# A nanobody against a Methanobrevibacter helix-turn-helix regulator

The nanobody covers a mostly helical surface on a helix-turn-helix transcriptional regulator from Methanobrevibacter, where aromatic and aliphatic side chains lie among acidic ones. All structures and effects on binding described here come from computation, and none has been measured.

Target sequence: MALEEKLYGNQFERNIVGSAIKSISNKWTFYILKDLFLGKKRFTQFQENRPNLDNKSLSRCLKSMENNNLIEKKINNHETEYFLTSKGMKLNKILYELIIFALDTHDGDFYTNEEIMFIKETYIDILNL

Starting nanobody: QVQLVETGGGLVQPGGSLRLSCTASGFAFGDYIINWVRQAPGKGLEWLSGISKSGGGTSYADSVKGRFTISRDNAKNTLYLQMNSLQPDDTAVYFCARGAAFIYGGNPLPLDYWGQGTQVTVSS

The predicted pose of the binder on its target:
């Protein structure tokens, strides 16, 4: 298939953006992604301090992330653990830009400049940027 | 070998002040975010404060904001915690710990190397 047909055939622009959005469209995806970059790896860890994230919703999110090859699961010491794939790790820059957008559009009184600098440097480290 | 060593703990009366130090060795200190964490008797870990690599970015737990000040001197590989207006509830073992930390349920995550801690006791 010629490159022009790949780029412009059959509503290609909509397919590129739509495909990317679809893989990350569960409302819990970026919450779990952040947790994985922070080193969390077990089902119960993803639920900590999230009373609205019940077992059914979390299971659905993890299965969707697994089906999109963002995560894989492994058995370690009789426990199921979840890890980012190389594809899942490529979402690090998108997660960072979501954080930057939130910080840049915050109410000016909520974070001090020192807190903003600390948050930005912290996420650069965590996300391997 | 990575080492962090806390000093400056002791007994102080309510309303008093202490300055803790944490001396680092075995790694490039200026390349890491460093934190203060404490553990009160019979309680879990409580993250207190973190400081960016340069020292310009800081964050504090609400329990210590306005009373404690974190700072660092990268030339001396040393982290500091100035603690003012100490109260009995500040009694704890105080640790410095390396890494990018975010507060989750009062517990710091993820910190890879910890000092042995220094005891702070606030009692009349």
């Amino acid at each position: 298939m010629a490159l022009e047909e790949k780029l412009y055939g059959n509503q290609f622009e909509r397919n590129i953006v739509g495909s990317a959005i679809k893989s990350i469209s569960n409302k819990w995806t970026f919450y779990i992604l952040k947790d994985l970059f922070l080193g969390k790896k077990r089902f119960t860890q993803f639920q900590e301090n999230r009373p609205n994230l019940d077992n059914k919703s979390l299971s659905r999110c993890l299965k969707s992330m697994e089906n999109n090859n963002l995560i894989e699961k492994k058995i370690n010491n009789h426990e199921t653990e979840y890890f980012l794939t190389s594809k899942g790790m490529k979402l690090n820059k998108i997660l960072y830009e979501l954080i930057i957008f939130a910080l840049d559009t915050h109410d000016g009184d909520f974070y001090t400049n020192e807190e903003i600098m600390f948050i930005k440097e912290t996420y650069i480290d965590i996300l391997n940027l | 070998q990575v080492q962090l060593v806390e000093t400056g703990g002791g007994l102080v009366q309510p309303g008093g002040s202490l300055r803790l130090s944490c001396t680092a060795s075995g790694f490039a200190f200026g390349d890491y975010i460093i934190n203060w964490v404490r553990q009160a008797p019979g309680k879990g870990l409580e993250w207190l404060s973190g400081i960016s690599k340069s020292g310009g970015g800081t964050s504090y737990a609400d329990s210590v904001k306005g009373r404690f000040t974190i700072s660092r001197d990268n030339a001396k590989n040393t982290l500091y915690l100035q603690m003012n207006s100490l109260q009995p509830d500040d009694t704890a073992v105080y640790f410095c710990a390396r890494g990018a930390a975010f507060i989750y349920g009062g517990n710091p995550l993820p910190l890879d190397y910890w000092g042995q801690g220094t005891q702070v006791t606030v009692s009349s």

Numbering runs sequentially along each chain and follows no antibody scheme.

One target helix presents F118, I119, T122, Y123 and I126 beside the acidic E114, E115, E121 and D125. Binder I33 in CDR1, W47 in the framework and S59 in CDR2 gather around F118, while binder K53 and K65 form salt bridges with D125 and E115, respectively. CDR3 reaches from this helix to a second target patch around L38, K40 and N49.

Each candidate is compared with the baseline, the best design so far.

## G50S, I51A, S52I and Y104A

Combining G50S, I51A and S52I in CDR2 with Y104A in CDR3 is predicted to be strongly deleterious. In the baseline, binder G50 and I51 graze target F118, and S52 rests against target E121. Binder Y104 lies against target K40, E48 and N49 and hydrogen-bonds to the E48 backbone.

The candidate cannot be placed reliably on the target, so its contacts are unknown. Crowding in CDR2 and loss of the tyrosine ring are both plausible causes.

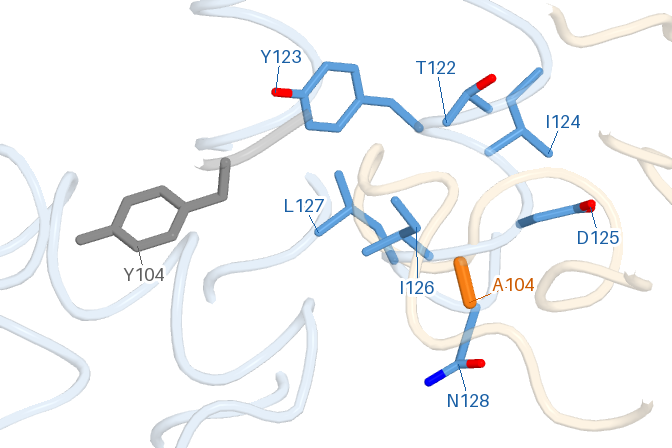
Y104A is overlaid on the baseline pose with target residues T122 to N128, showing the old side chain in gray, the new one in orange and the target in blue. Each close-up shows one of several predicted models, with close polar atoms joined by dashes; a bond that most other predictions lack is treated as absent in the text.

## S54N and F102L

Predicted affinity rises with S54N in CDR2 and F102L in CDR3. Position 54 exchanges a glancing contact with target E121 for one with M117. Binder F102 packs against target L38 and Y123, whereas leucine keeps only L38.

A smaller hydrophobic side chain may fit more easily here, but the contacts do not explain the gain, and neither substitution is tested alone. Both enter the baseline.

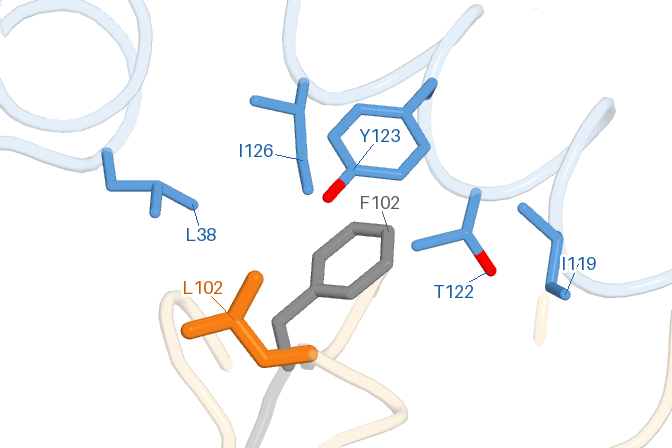
F102L is shown with target L38, I119, T122, Y123 and I126.

## T58R and Y104M

The pair T58R and Y104M is predicted to be neutral. In CDR2, arginine retains the main-chain hydrogen bond between binder T58 and target E114 and adds a salt bridge to that glutamate. Binder Y104 has no persistent contact in the current baseline, while methionine reaches target L38 and K40.

Added contacts need not add affinity, perhaps because ordering flexible side chains and removing water from charges both cost energy. The baseline stands.

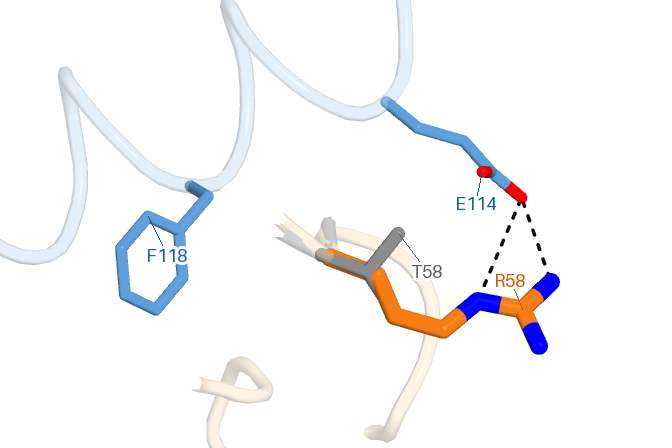
T58R appears beside target E114 and F118.

## Y104F

Y104F alone leaves predicted affinity essentially unchanged. The substitution removes the tyrosine hydroxyl, and neither ring holds a steady contact with the target. The hydroxyl therefore seems dispensable in this background, although the baseline keeps tyrosine.

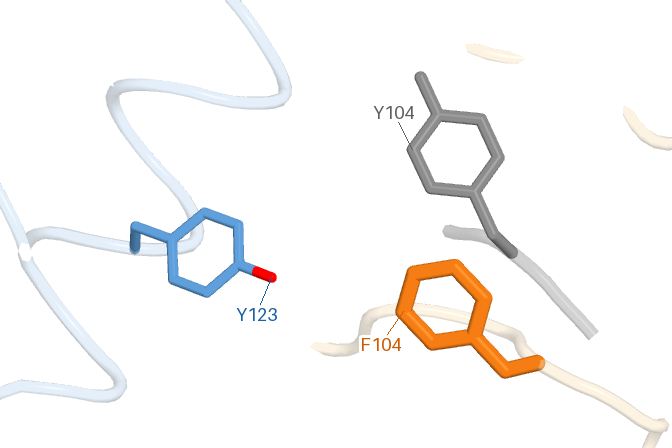
Y104F is shown with target Y123, with the baseline binder overlaid on the candidate's pose.

## S59M

S59M, in CDR2, is predicted to improve binding. Serine touches only target F118, whereas methionine lies against E115, F118 and I119. Its longer, nonpolar side chain probably covers hydrophobic helix surface that serine cannot reach. Because it is the only substitution, the gain can be assigned to it, and M59 is carried forward.

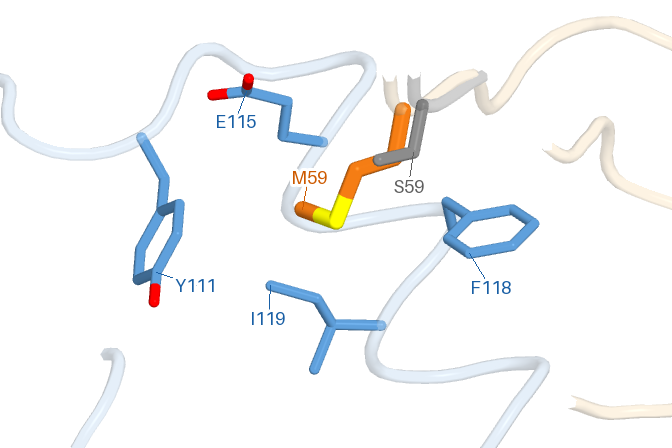
S59M is drawn with target Y111, E115, F118 and I119.

## N54Y, G57V, A100Q and P110Q

The candidate carrying N54Y, G57V, A100Q and P110Q is a far poorer predicted binder. In the baseline's CDR2, N54 brushes target M117, and G57 skims E114, M117 and F118. In CDR3, A100 sits against target T122, D125 and I126, and P110 against L38.

No dependable pose emerges. Every substitution adds bulk, which suggests crowding without revealing where, and all are discarded.

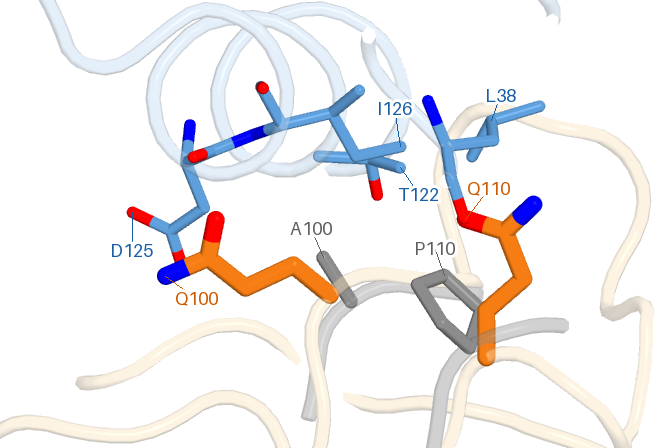
A100Q and P110Q are superimposed on the baseline pose near target L38, T122, D125 and I126.

## G50D

With G50D alone, predicted affinity falls sharply. This CDR2 glycine lies just within reach of target F118, and the aspartate candidate has no trustworthy placement. A likely reason is that aspartate forces both volume and charge into a tight spot beside an aromatic ring. A shortage of space would also fit the earlier candidate containing G50S. Glycine stays.

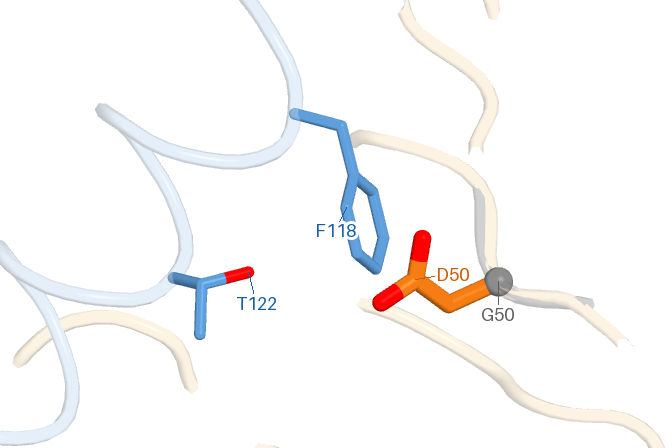
G50D is placed on the baseline pose beside target F118 and T122.

## K53R, M59S, Y104R and G105R

Together, K53R, M59S, Y104R and G105R are predicted to impair binding severely. Binder K53 in CDR2 normally packs against target E121, makes a backbone hydrogen bond to it and pairs with D125. In CDR3, Y104 now rests on target L38, and G105 grazes N49.

The candidate's binding geometry is unresolved. M59S undoes the substitution that extended packing to target E115 and I119, so it probably contributes, but the arginines may too. None is retained.

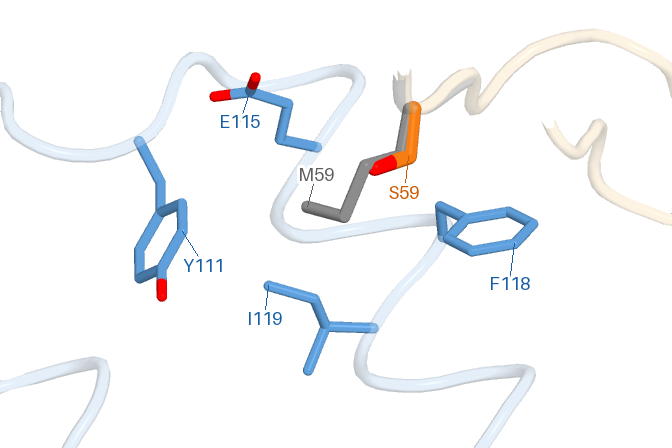
M59S is overlaid on the baseline pose with target Y111, E115, F118 and I119.

## I33N and T58H

Introducing I33N and T58H is predicted to be deleterious. Binder I33 packs against target F118, E121 and T122, while asparagine offers only a hydrogen bond to T122. Binder K53 also loses its packing against E121. Histidine at 58 keeps the main-chain bond to target E114, adds one to E115 and leans on E114.

The lost nonpolar packing plausibly outweighs these additions, though the pair cannot be separated. The baseline is unchanged.

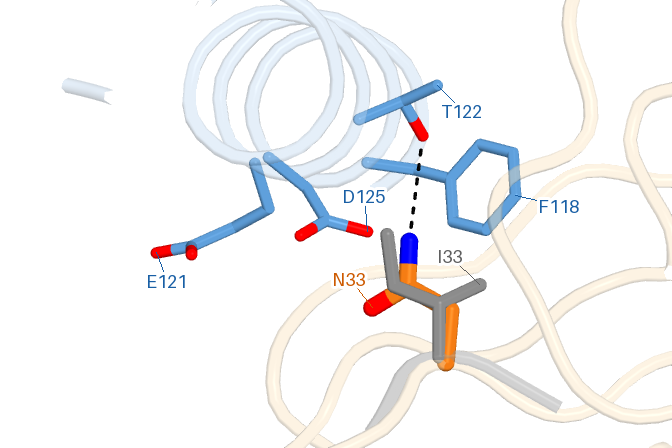
I33N is shown among target F118, E121, T122 and D125.

## P110F

P110F makes a poorer predicted binder and is set aside. Proline and phenylalanine both contact target L38, so the contacts offer no explanation. The large ring may be awkward for this part of CDR3 to accommodate.

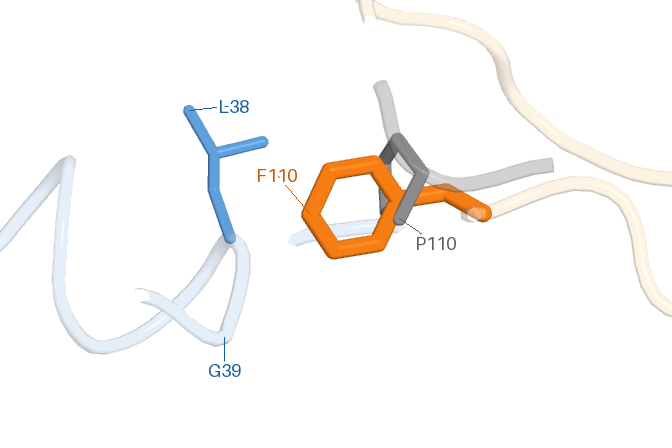
P110F appears next to target L38 and G39.

## I51V and S52R

Predicted affinity drops steeply with I51V and S52R. In the baseline, both CDR2 residues lightly touch target F118, and S52 also brushes E121. Arginine might seem a natural partner for that glutamate, yet the candidate finds no convincing pose. Its bulk is a likelier cause than the modest trimming at 51, although neither is isolated. Neither is kept.

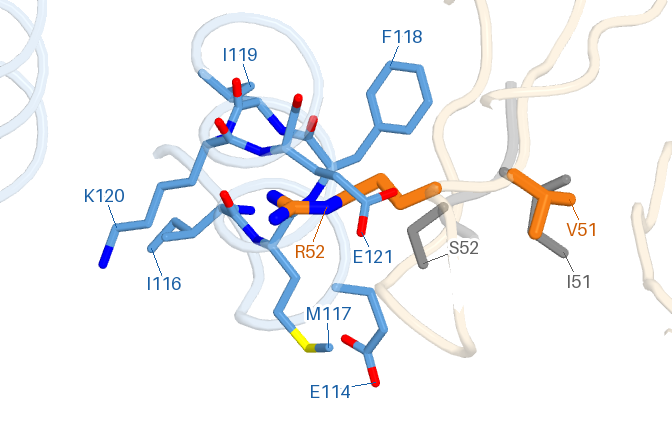
S52R and I51V are superimposed on the baseline pose near target residues including E114, M117, F118 and E121.

## S52P and K53H

S52P with K53H is predicted to be highly deleterious. The modelled complex is too uncertain to give new contacts. Proline restricts the backbone and could distort CDR2 beside target F118 and E121. Histidine, shorter than lysine and mostly uncharged, is unlikely to preserve the salt bridge to target D125. The baseline retains S52 and K53.

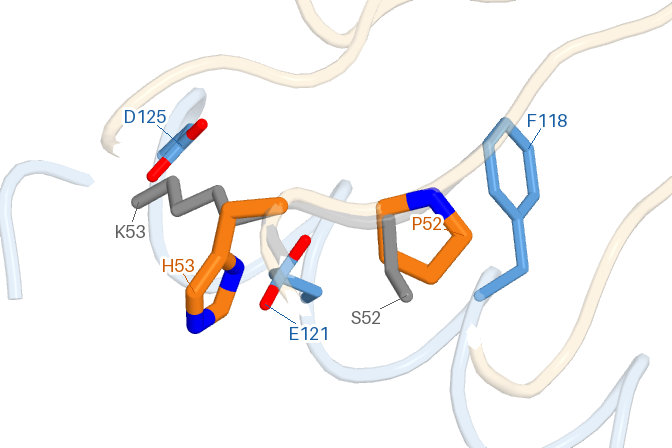
K53H and S52P are placed on the baseline pose with target F118, E121 and D125.

## I33N, K53R, N54R and A100F

A large fall in predicted affinity accompanies I33N, K53R, N54R and A100F. These substitutions alter all three CDRs where they meet the target helix between M117 and I126, and no reliable pose results. Asparagine may again give up packing at 33, and phenylalanine may not fit where alanine meets target T122 and I126. Extra positive charge near an acidic surface does not rescue the combination, which is dropped.

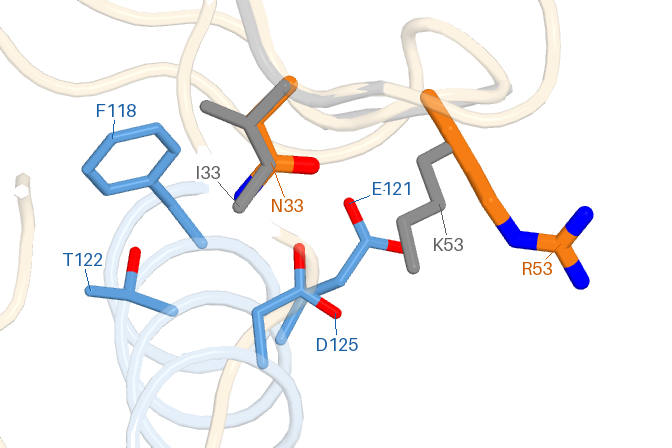
I33N and K53R are overlaid on the baseline pose beside target F118, E121, T122 and D125.

## I34M, N54S, L109V and P110G

The set I34M, N54S, L109V and P110G is predicted to be beneficial. Position 34 in CDR1 has no lasting target contact before or after, and the restored serine at 54 grazes target M117 as asparagine does. In CDR3, L109 only brushes target L38 and K40, whereas valine settles against K40. Glycine at 110 loosens the contact with L38, and binder Y104 gains a backbone hydrogen bond to target N49.

Smaller residues may let CDR3 seat itself differently, but no single substitution can take the credit. All four join the baseline.

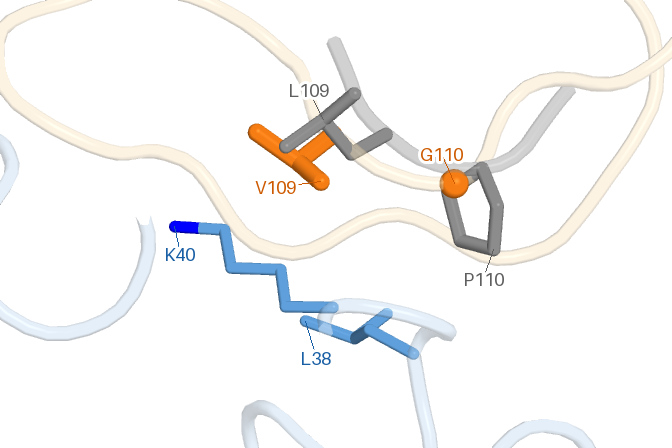
L109V and P110G are shown with target L38 and K40.

## I33G

I33G is predicted to impair binding greatly and is not adopted. Glycine loses the isoleucine's packing against target F118, E121 and T122. The effect spreads, as binder W47 leaves F118 and K53 loses both its packing against E121 and its salt bridge to D125. New contacts from binder S52 to E121 and from A100 to D125 do not compensate. I33 thus appears to support its neighbours as well as touching the target.

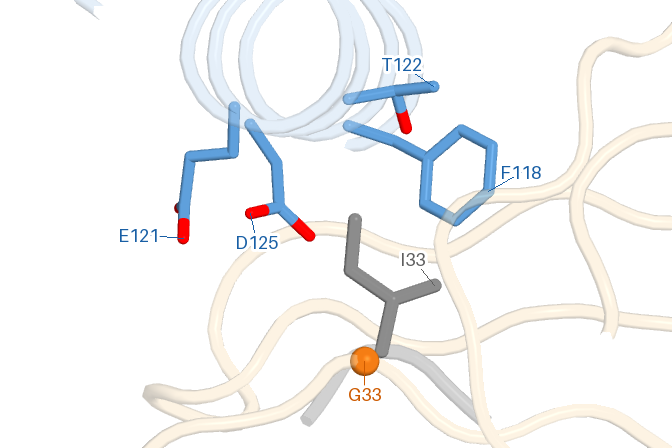
I33G is drawn with target F118, E121, T122 and D125.

## The final design

The best design carries I34M, S59M, F102L, L109V and P110G relative to the start. It is a far better predicted binder, and its interface is modelled with confidence.

Final sequence: QVQLVETGGGLVQPGGSLRLSCTASGFAFGDYIMNWVRQAPGKGLEWLSGISKSGGGTMYADSVKGRFTISRDNAKNTLYLQMNSLQPDDTAVYFCARGAALIYGGNPVGLDYWGQGTQVTVSS

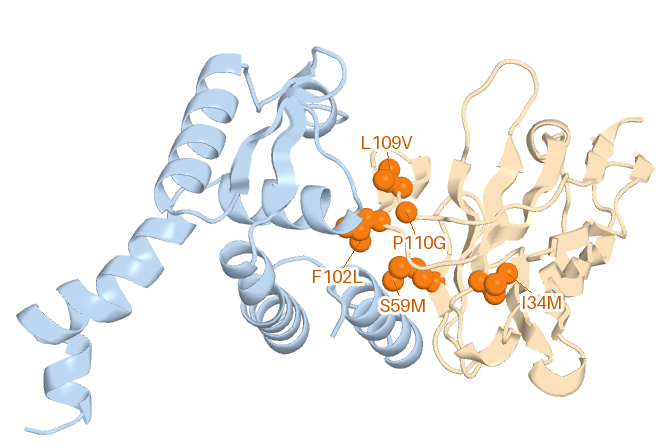
The whole final complex shows the target in pale blue and the binder in pale orange, with side chains that differ from the start as orange spheres.

## What this target wants from a binder

The predictions favor hydrophobic packing around target F118, supplied by binder I33, W47 and M59, with the clearest evidence for isoleucine at 33 and methionine at 59. Around this core, the best design keeps lysines at 53 and 65 opposite target D125 and E115, and a main-chain hydrogen bond from 58 to target E114.

In CDR3, the favored arrangement puts a small A100 against target T122 and I126, an aliphatic L102 against K34, L38, Y123 and I126, and V109 against K40. Binder Y104 hydrogen-bonds to target D35 and N49, although an earlier baseline tolerates other side chains there.

The predictions argue against removing the side chain at binder position 33, placing aspartate at 50 or putting phenylalanine at 110. Less directly, since the evidence comes from combinations, they discourage a polar residue at 33, replacement of K53, and added bulk at 52, 57 or 100.